The target is a heavy metal transport/detoxification protein from Tolumonas. The site considered here is a mostly helical surface with a few adjoining loop residues, and the binder is an antibody Fv.

Target sequence: MTTLHVPDMTCQHCVATITKLVQQADPQAQIQIDLSQHRVAVEGKLNNAELISLLEDAGYTPAEQ

Starting design: VH: QVQLVQSGAEVKKPGASVKVSCKASGYTFTASIVNWVRQAPGQGLEWMGDILPKFGSAQYDKKFQGRVTMTRDTSISTAYMELSRLRSDDTAVYYCARLDYIGGGEDEVLVWGQGTTVTVSS VL: DIQMTQSPSFLSASVGDRVTITCRASQGISYYFAWYQQKPEKAPKRLIYAADILASGVPSRFSGSGSGTEFTLTISSLQPEDFATYYCQQESPFTSTFGQGTKLEIK

Every complex described is a computed model, and every binding outcome is predicted from it rather than measured. Binder residues are marked heavy or light, and all others belong to the target. Numbering runs sequentially along each chain, not by an antibody scheme. Each mutant is built on and compared with the running best, initially the starting design.

What does heavy p.Ile51Thr/p.Tyr101Trp do, given that heavy Ile51 grazes target Gln24 and heavy Tyr101 rests against target His13?

Result: Predicted binding is much weaker, and the starting design stays. The mutant cannot be placed reliably on the target, so no contacts are available to explain why.

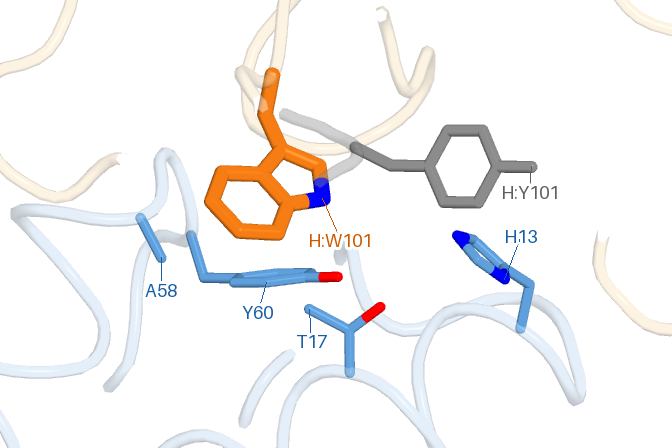
Heavy p.Tyr101Trp is shown with the old side chain in gray, the new one in orange and target His13, Thr17, Ala58 and Tyr60 in blue. Here and below, any dashes link polar atoms that lie close in one sampled model; a bond that most other predictions lack is treated as absent in the text.

Heavy Lys54 forms a salt bridge with Asp57, hydrogen-bonds to Ser53 and lies against Leu54, while heavy Gly103 skims Ala58, Gly59 and Tyr60. How does heavy p.Lys54Ser/p.Gly103Lys fare?

Result: It is a poorer predicted binder and is dropped. Heavy Lys103 pairs with Asp8 and bonds to the Gly59 backbone, but heavy Ser54 hardly reaches the target, and light Glu91 loses its salt bridge to Lys20. The new charge pair probably cannot repay these losses.

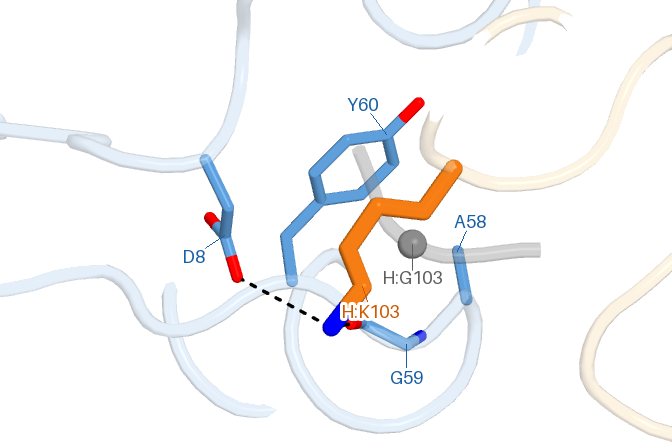
Heavy p.Gly103Lys appears with target Asp8, Ala58, Gly59 and Tyr60.

In CDR-H2, heavy Leu52 sits against Gln24 and Ala25, and heavy Gln59 against Gln24. What follows from heavy p.Leu52Thr/p.Gln59Tyr?

Result: This much poorer predicted binder is set aside. With no dependable model of its complex, a disturbed fit around Gln24 is only a guess.

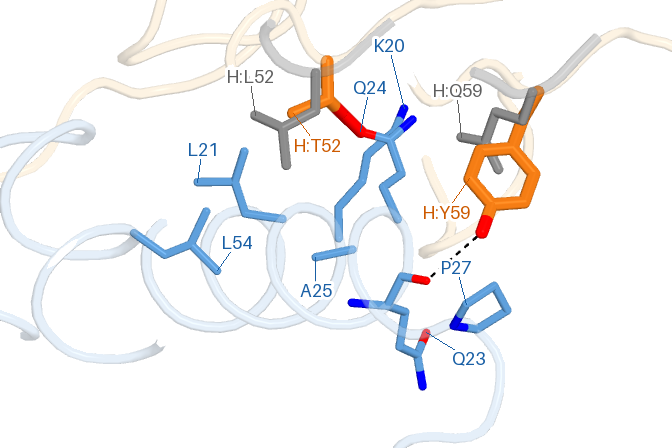
Heavy p.Leu52Thr/p.Gln59Tyr is drawn among target residues including Gln24, Ala25 and Leu54.

Heavy Ile33 contacts Lys20, Leu21 and Gln24, and light Tyr49, in the framework, contacts His13. What happens with heavy p.Ile33Leu and light p.Tyr49Asn?

Result: Predicted binding is weaker, so neither is kept. Heavy Leu33 misses Leu21, light Asn49 leaves His13, and Lys20 switches its salt bridge from light Glu91 to heavy Asp100. Reduced packing on the target helix is a plausible cause.

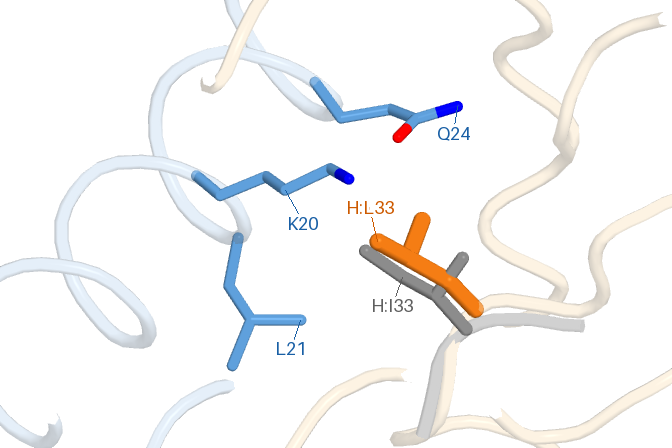
Heavy p.Ile33Leu is shown beside target Lys20, Leu21 and Gln24.

Heavy Ile102 brushes Ala58, while Gln23 meets light Pro93 closely and light Phe94 faintly. What is the effect of heavy p.Ile102Met with light p.Pro93Arg/p.Phe94Tyr?

Result: The mutant is a poorer predicted binder and is discarded. Heavy Met102 settles against Ala58, but light Arg93 only grazes Gln23, light Tyr94 has no lasting contact, and Lys20 again trades light Glu91 for heavy Asp100. A looser CDR-L3 may outweigh the added packing.

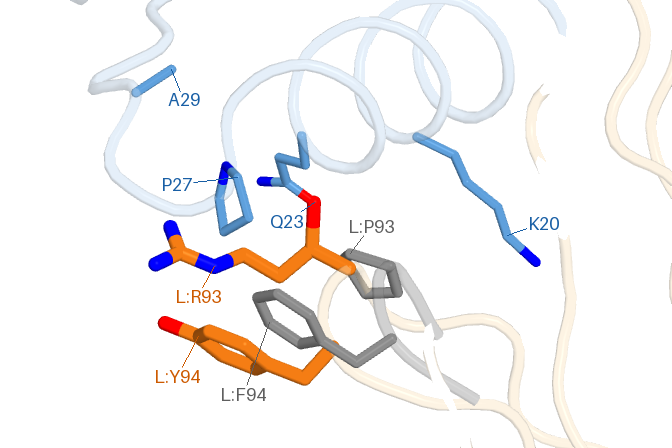
Light p.Pro93Arg/p.Phe94Tyr appears with target Lys20, Gln23, Pro27 and Ala29.

Heavy Lys54 pairs with Asp57, heavy Gly103 skims the target near Gly59, and light Ile29 has no stable contact. How does heavy p.Lys54Arg/p.Gly103Thr with light p.Ile29Asn compare?

Result: Predicted binding is far weaker, and the running best stands. Arginine preserves the positive charge, but without a reliable complex the loss cannot be traced to any one substitution.

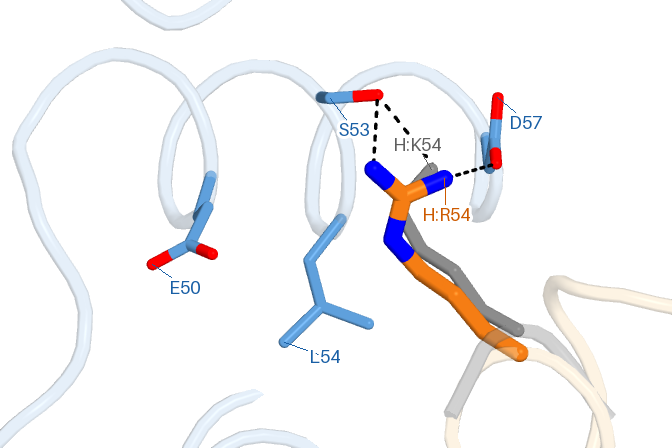
Heavy p.Lys54Arg is drawn with target Glu50, Ser53, Leu54 and Asp57.

What comes of heavy p.Ala58His and light p.Ser92Gln, whose original residues only brush Gln24 and Lys20, respectively?

Result: The pair makes a poorer predicted binder and is not retained. Heavy His58 still only brushes Gln24, and light Gln92 loses touch with the target. Heavy Gln59 comes off Gln24 and light Tyr31 off Ala16, suggesting that the larger side chains unsettle their surroundings.

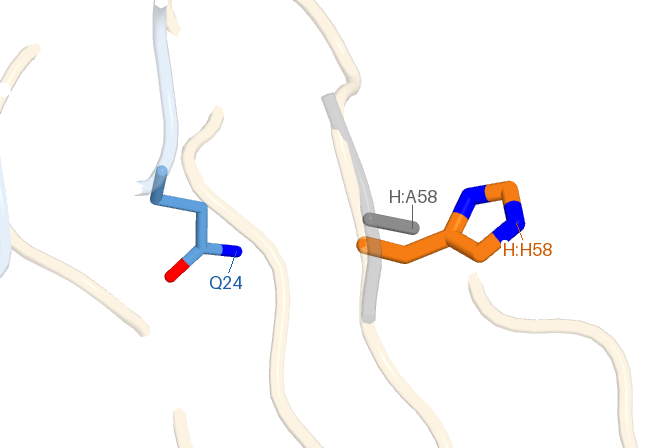
Heavy p.Ala58His is shown next to target Gln24.

Heavy Thr30 hydrogen-bonds to Asp57, and heavy Tyr101 leans on His13. What does heavy p.Thr30Ser/p.Tyr101Phe, removing a methyl and a hydroxyl, do?

Result: Predicted binding is stronger, and this mutant becomes the running best. Heavy Ser30 keeps the bond to Asp57, and the heavy Phe101 backbone bonds to Thr17, although light Glu91 loses its salt bridge. The less polar ring may let CDR-H3 sit better, but neither substitution is tested alone.

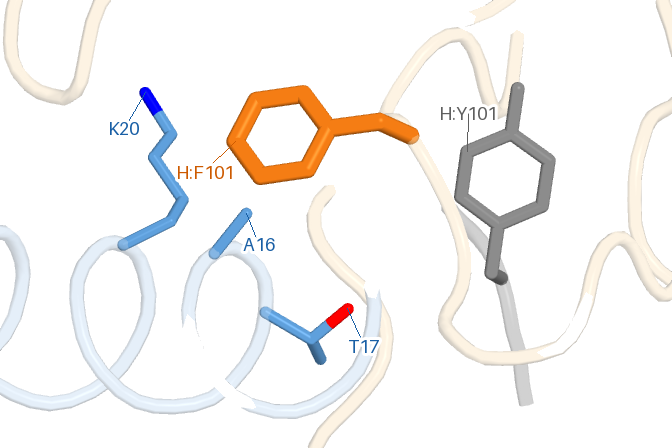
Heavy p.Tyr101Phe appears with target Ala16, Thr17 and Lys20, with the old binder superimposed on the new pose.

Light Glu91 and light Ser92 now make only glancing contact with Lys20. How does light p.Glu91Asp/p.Ser92Thr fare?

Result: It is a poorer predicted binder and is dropped. Light Asp91 forms a salt bridge with Lys20, and the light Thr92 backbone bonds to it too. However, heavy Leu52 leaves Leu54 and light Tyr49 leaves His13, so the local gain may cost packing elsewhere.

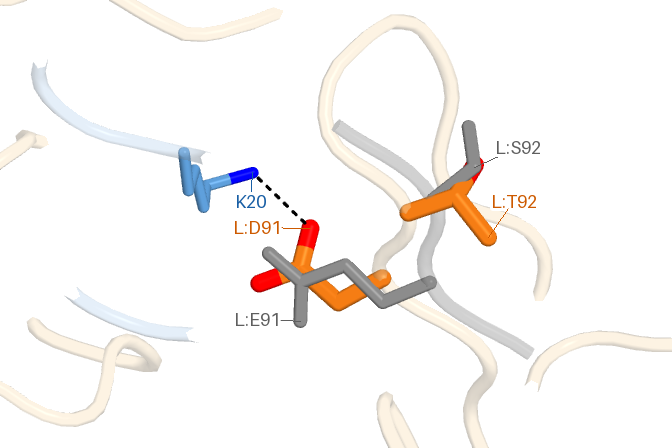
Light p.Glu91Asp/p.Ser92Thr is drawn with target Lys20.

Heavy Ser30 bonds to Asp57, heavy Gly103 now grazes Cys14 and Thr17, and light Ser92 grazes Lys20. What follows from heavy p.Ser30Ile/p.Gly103Asp with light p.Ser92Gly?

Result: Predicted binding is much weaker, and none is kept. Heavy Ile30 touches Asp57 without a hydrogen bond, heavy Asp103 finds no steady partner, and light Gly92 stays marginal. The missing hydroxyl may contribute, as may the withdrawal of heavy Leu52 from Ala25 and Leu54.

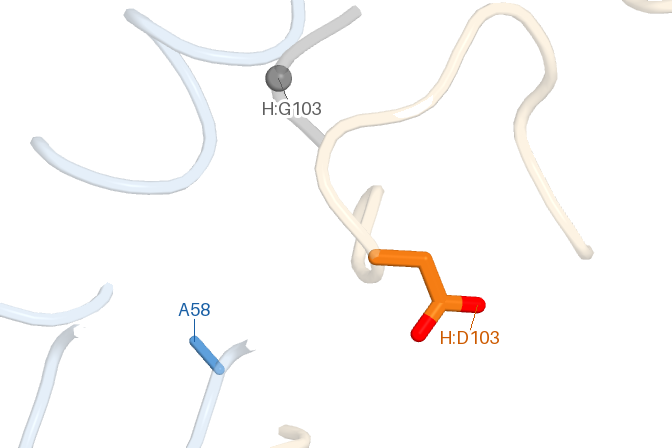
Heavy p.Gly103Asp is shown with target Ala58, with the old binder overlaid on the new pose.

Heavy Phe101 bonds through its backbone to Thr17, and light Phe94 now rests on Gln23. What happens with heavy p.Phe101Leu and light p.Phe94Asn?

Result: A poorer predicted binder emerges, leaving the running best unchanged. Heavy Leu101 lies against His13, light Asn94 disengages, and heavy Ile33 and light Tyr49 lose packing. New contacts from heavy Gly103 and light Tyr32 apparently do not make up for removing the aromatic rings.

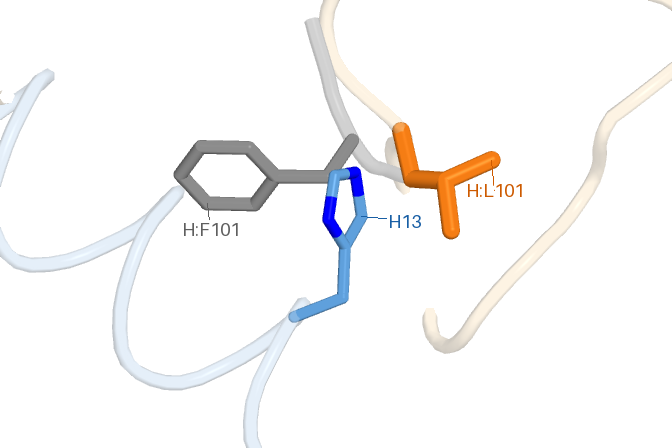
Heavy p.Phe101Leu appears with target His13, with the old binder superimposed on the new pose.

Heavy Leu52 covers Gln24, Ala25 and Leu54, heavy Ser57 hydrogen-bonds with Gln24, and heavy Phe101 bonds to Thr17. How does heavy p.Leu52Asp/p.Ser57Thr/p.Phe101Tyr compare?

Result: Predicted binding is far weaker, and the mutant is discarded. No trustworthy complex emerges, though burying a charged aspartate against a largely nonpolar patch is likely to be costly.

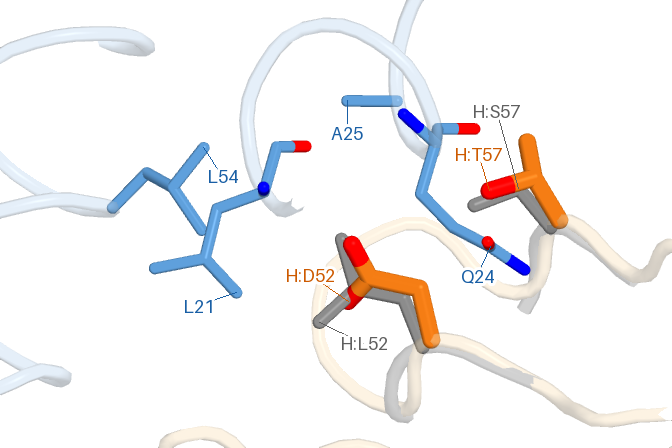
Heavy p.Leu52Asp/p.Ser57Thr is overlaid on the earlier design's pose, with target Leu21, Gln24, Ala25 and Leu54.

Heavy Thr28 brushes Asp57, heavy Lys54 engages Ser53, Leu54 and Asp57, and heavy Gly104 skims His13. What does heavy p.Thr28Tyr/p.Lys54Asn/p.Gly104Leu do?

Result: It gives a much poorer predicted binder with no reliable placement, and is not kept. Asparagine lacks lysine's reach and charge, which may be part of the reason.

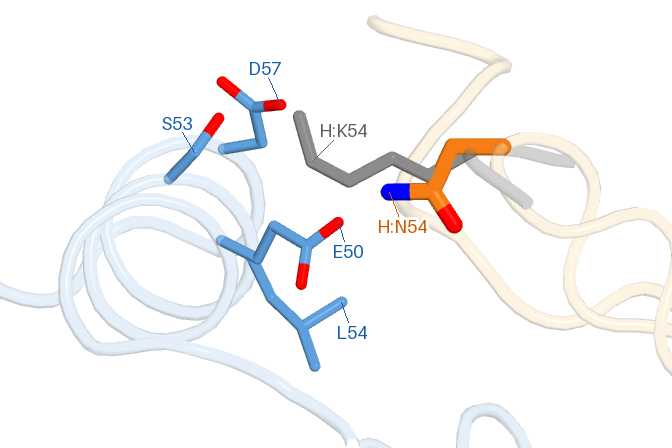
Heavy p.Lys54Asn is drawn with target Glu50, Ser53, Leu54 and Asp57.

Heavy Phe29 has no lasting target contact, and light Glu91 hardly reaches Lys20. What comes of heavy p.Phe29Ser with light p.Glu91Asp?

Result: This is a better predicted binder, and both substitutions are carried forward. Heavy Ser29 bonds to the Asp57 backbone, while light Asp91 holds Lys20 by a salt bridge and a backbone hydrogen bond, as heavy Asp50 gives up its own bridge. Heavy Phe101 trades its Thr17 bond for packing against Leu21 and Ala58, and heavy Gly104 bonds to Gly59. Since light Asp91 also appears in a poorer mutant, its value may depend on the accompanying substitution.

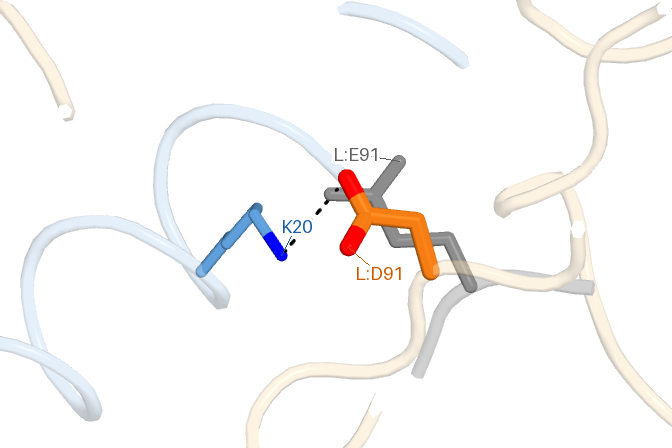
Light p.Glu91Asp is shown beside target Lys20.

Heavy Phe101 now nestles against Thr17, Leu21 and Ala58, light Ile53 against His13, and light Pro93 against Lys20 and Gln23. How does heavy p.Phe101Val with light p.Ile53Leu/p.Pro93Gly fare?

Result: Predicted binding is much weaker, so the running best stays. Light Leu53 retains His13, but heavy Val101 reaches only Thr17 and light Gly93 merely grazes its partners. Backbone bonds from heavy Gly104 and light Asp91 also disappear. The smaller residues probably leave the interface underfilled.

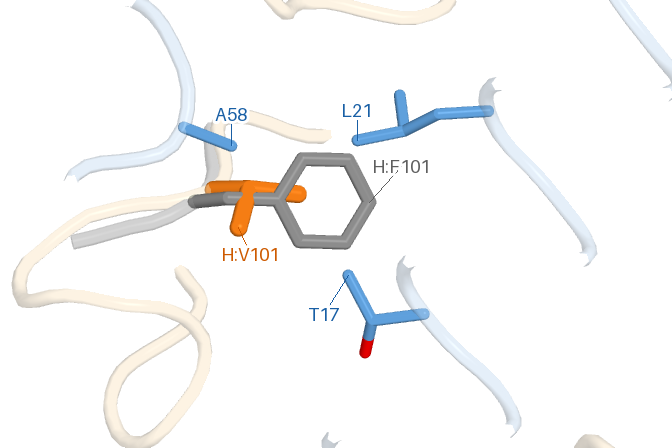
Heavy p.Phe101Val appears with target Thr17, Leu21 and Ala58.

Heavy Ser57 hydrogen-bonds with Gln24, whereas light Ser30 has no stable contact. What is the effect of heavy p.Ser57Thr and light p.Ser30Gly?

Result: Predicted binding is essentially unchanged, and the pair is not adopted. Heavy Thr57 makes the same bonds, presumably because it keeps a hydroxyl, and light Gly30 remains unengaged.

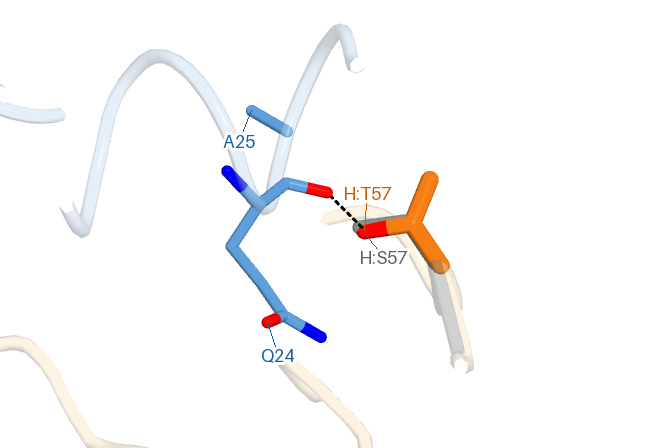
Heavy p.Ser57Thr is drawn with target Gln24 and Ala25.

Heavy Pro53 has no steady partner, heavy Ser57 bonds with Gln24, and heavy Ile102 brushes Ala58. What follows from heavy p.Pro53Ile/p.Ser57Thr/p.Ile102Tyr?

Result: Stronger predicted binding makes this the running best. Heavy Ile53 stays unengaged, heavy Thr57 keeps the Gln24 bonds, heavy Tyr102 skims Ala58 and Gly59, and heavy Gly104 loses its bond. These contacts do not explain the gain, though replacing proline might relax CDR-H2.

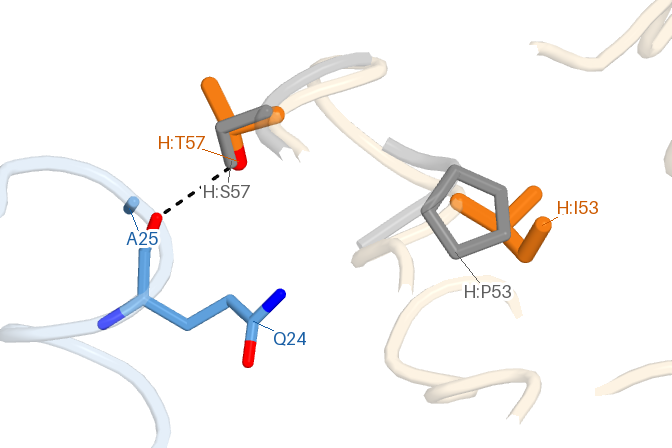
Heavy p.Pro53Ile/p.Ser57Thr is shown with target Gln24 and Ala25.

Heavy Ala31 fits against Asp57 and Ala58, and heavy Lys54 still engages Ser53, Leu54 and Asp57. What happens with heavy p.Ala31Asn/p.Lys54Asn?

Result: The mutant is a far poorer predicted binder and is dropped. Its complex is too uncertain to read, but crowding near Asp57 and loss of the salt bridge are plausible causes.

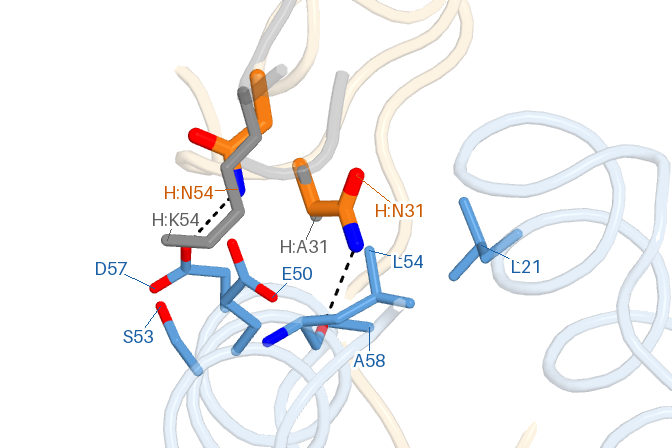
Heavy p.Ala31Asn/p.Lys54Asn appears among target residues including Ser53, Leu54, Asp57 and Ala58.

The overall best design carries heavy p.Phe29Ser/p.Thr30Ser/p.Pro53Ile/p.Ser57Thr/p.Tyr101Phe/p.Ile102Tyr and light p.Glu91Asp. It is a far better predicted binder than the starting design, and its interface is modeled with confidence.

Final design: VH: QVQLVQSGAEVKKPGASVKVSCKASGYTSSASIVNWVRQAPGQGLEWMGDILIKFGTAQYDKKFQGRVTMTRDTSISTAYMELSRLRSDDTAVYYCARLDFYGGGEDEVLVWGQGTTVTVSS VL: DIQMTQSPSFLSASVGDRVTITCRASQGISYYFAWYQQKPEKAPKRLIYAADILASGVPSRFSGSGSGTEFTLTISSLQPEDFATYYCQQDSPFTSTFGQGTKLEIK

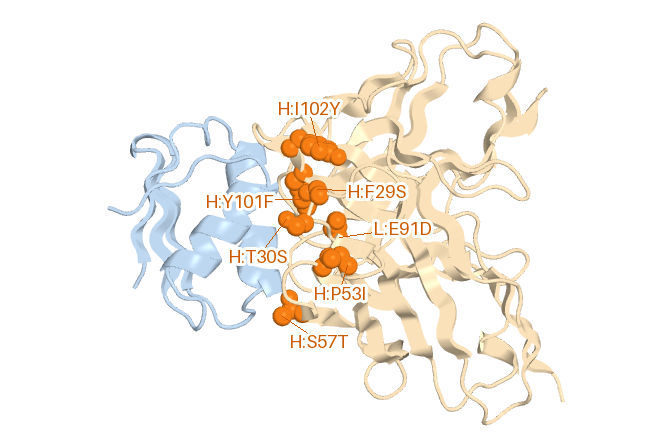
The whole final complex shows the target in pale blue, the binder in pale orange and the side chains that differ from the start as orange spheres.

The predictions favor a binder that gives target Asp57, Lys20 and Gln24 complementary polar partners. Around Asp57, that means the long, positive heavy Lys54, the small hydroxyl-bearing heavy Ser29 and heavy Ser30, and the compact heavy Ala31. Lys20 takes a carboxylate from light Asp91. Gln24 hydrogen-bonds with heavy Asp50, heavy Gln59 and either serine or threonine at heavy position 57.

They also favor nonpolar and aromatic packing around these bonds: heavy Phe101 against Thr17, Leu21 and Ala58, heavy Ile33 against Lys20 and Leu21, and heavy Leu52 and heavy Phe55 over the patch formed by Ala25 and Leu54. Light Tyr49 and light Ile53 cover His13, while light Pro93 and light Phe94 cover Gln23.

The predictions disfavor mutants that replace heavy Lys54 or light Ser92, make heavy Leu52 polar, shrink heavy Phe101 or give up the packing on Gln23. Because every mutant combines substitutions, these are patterns rather than isolated effects. A new salt bridge does not ensure stronger predicted binding when established contacts are lost along with it.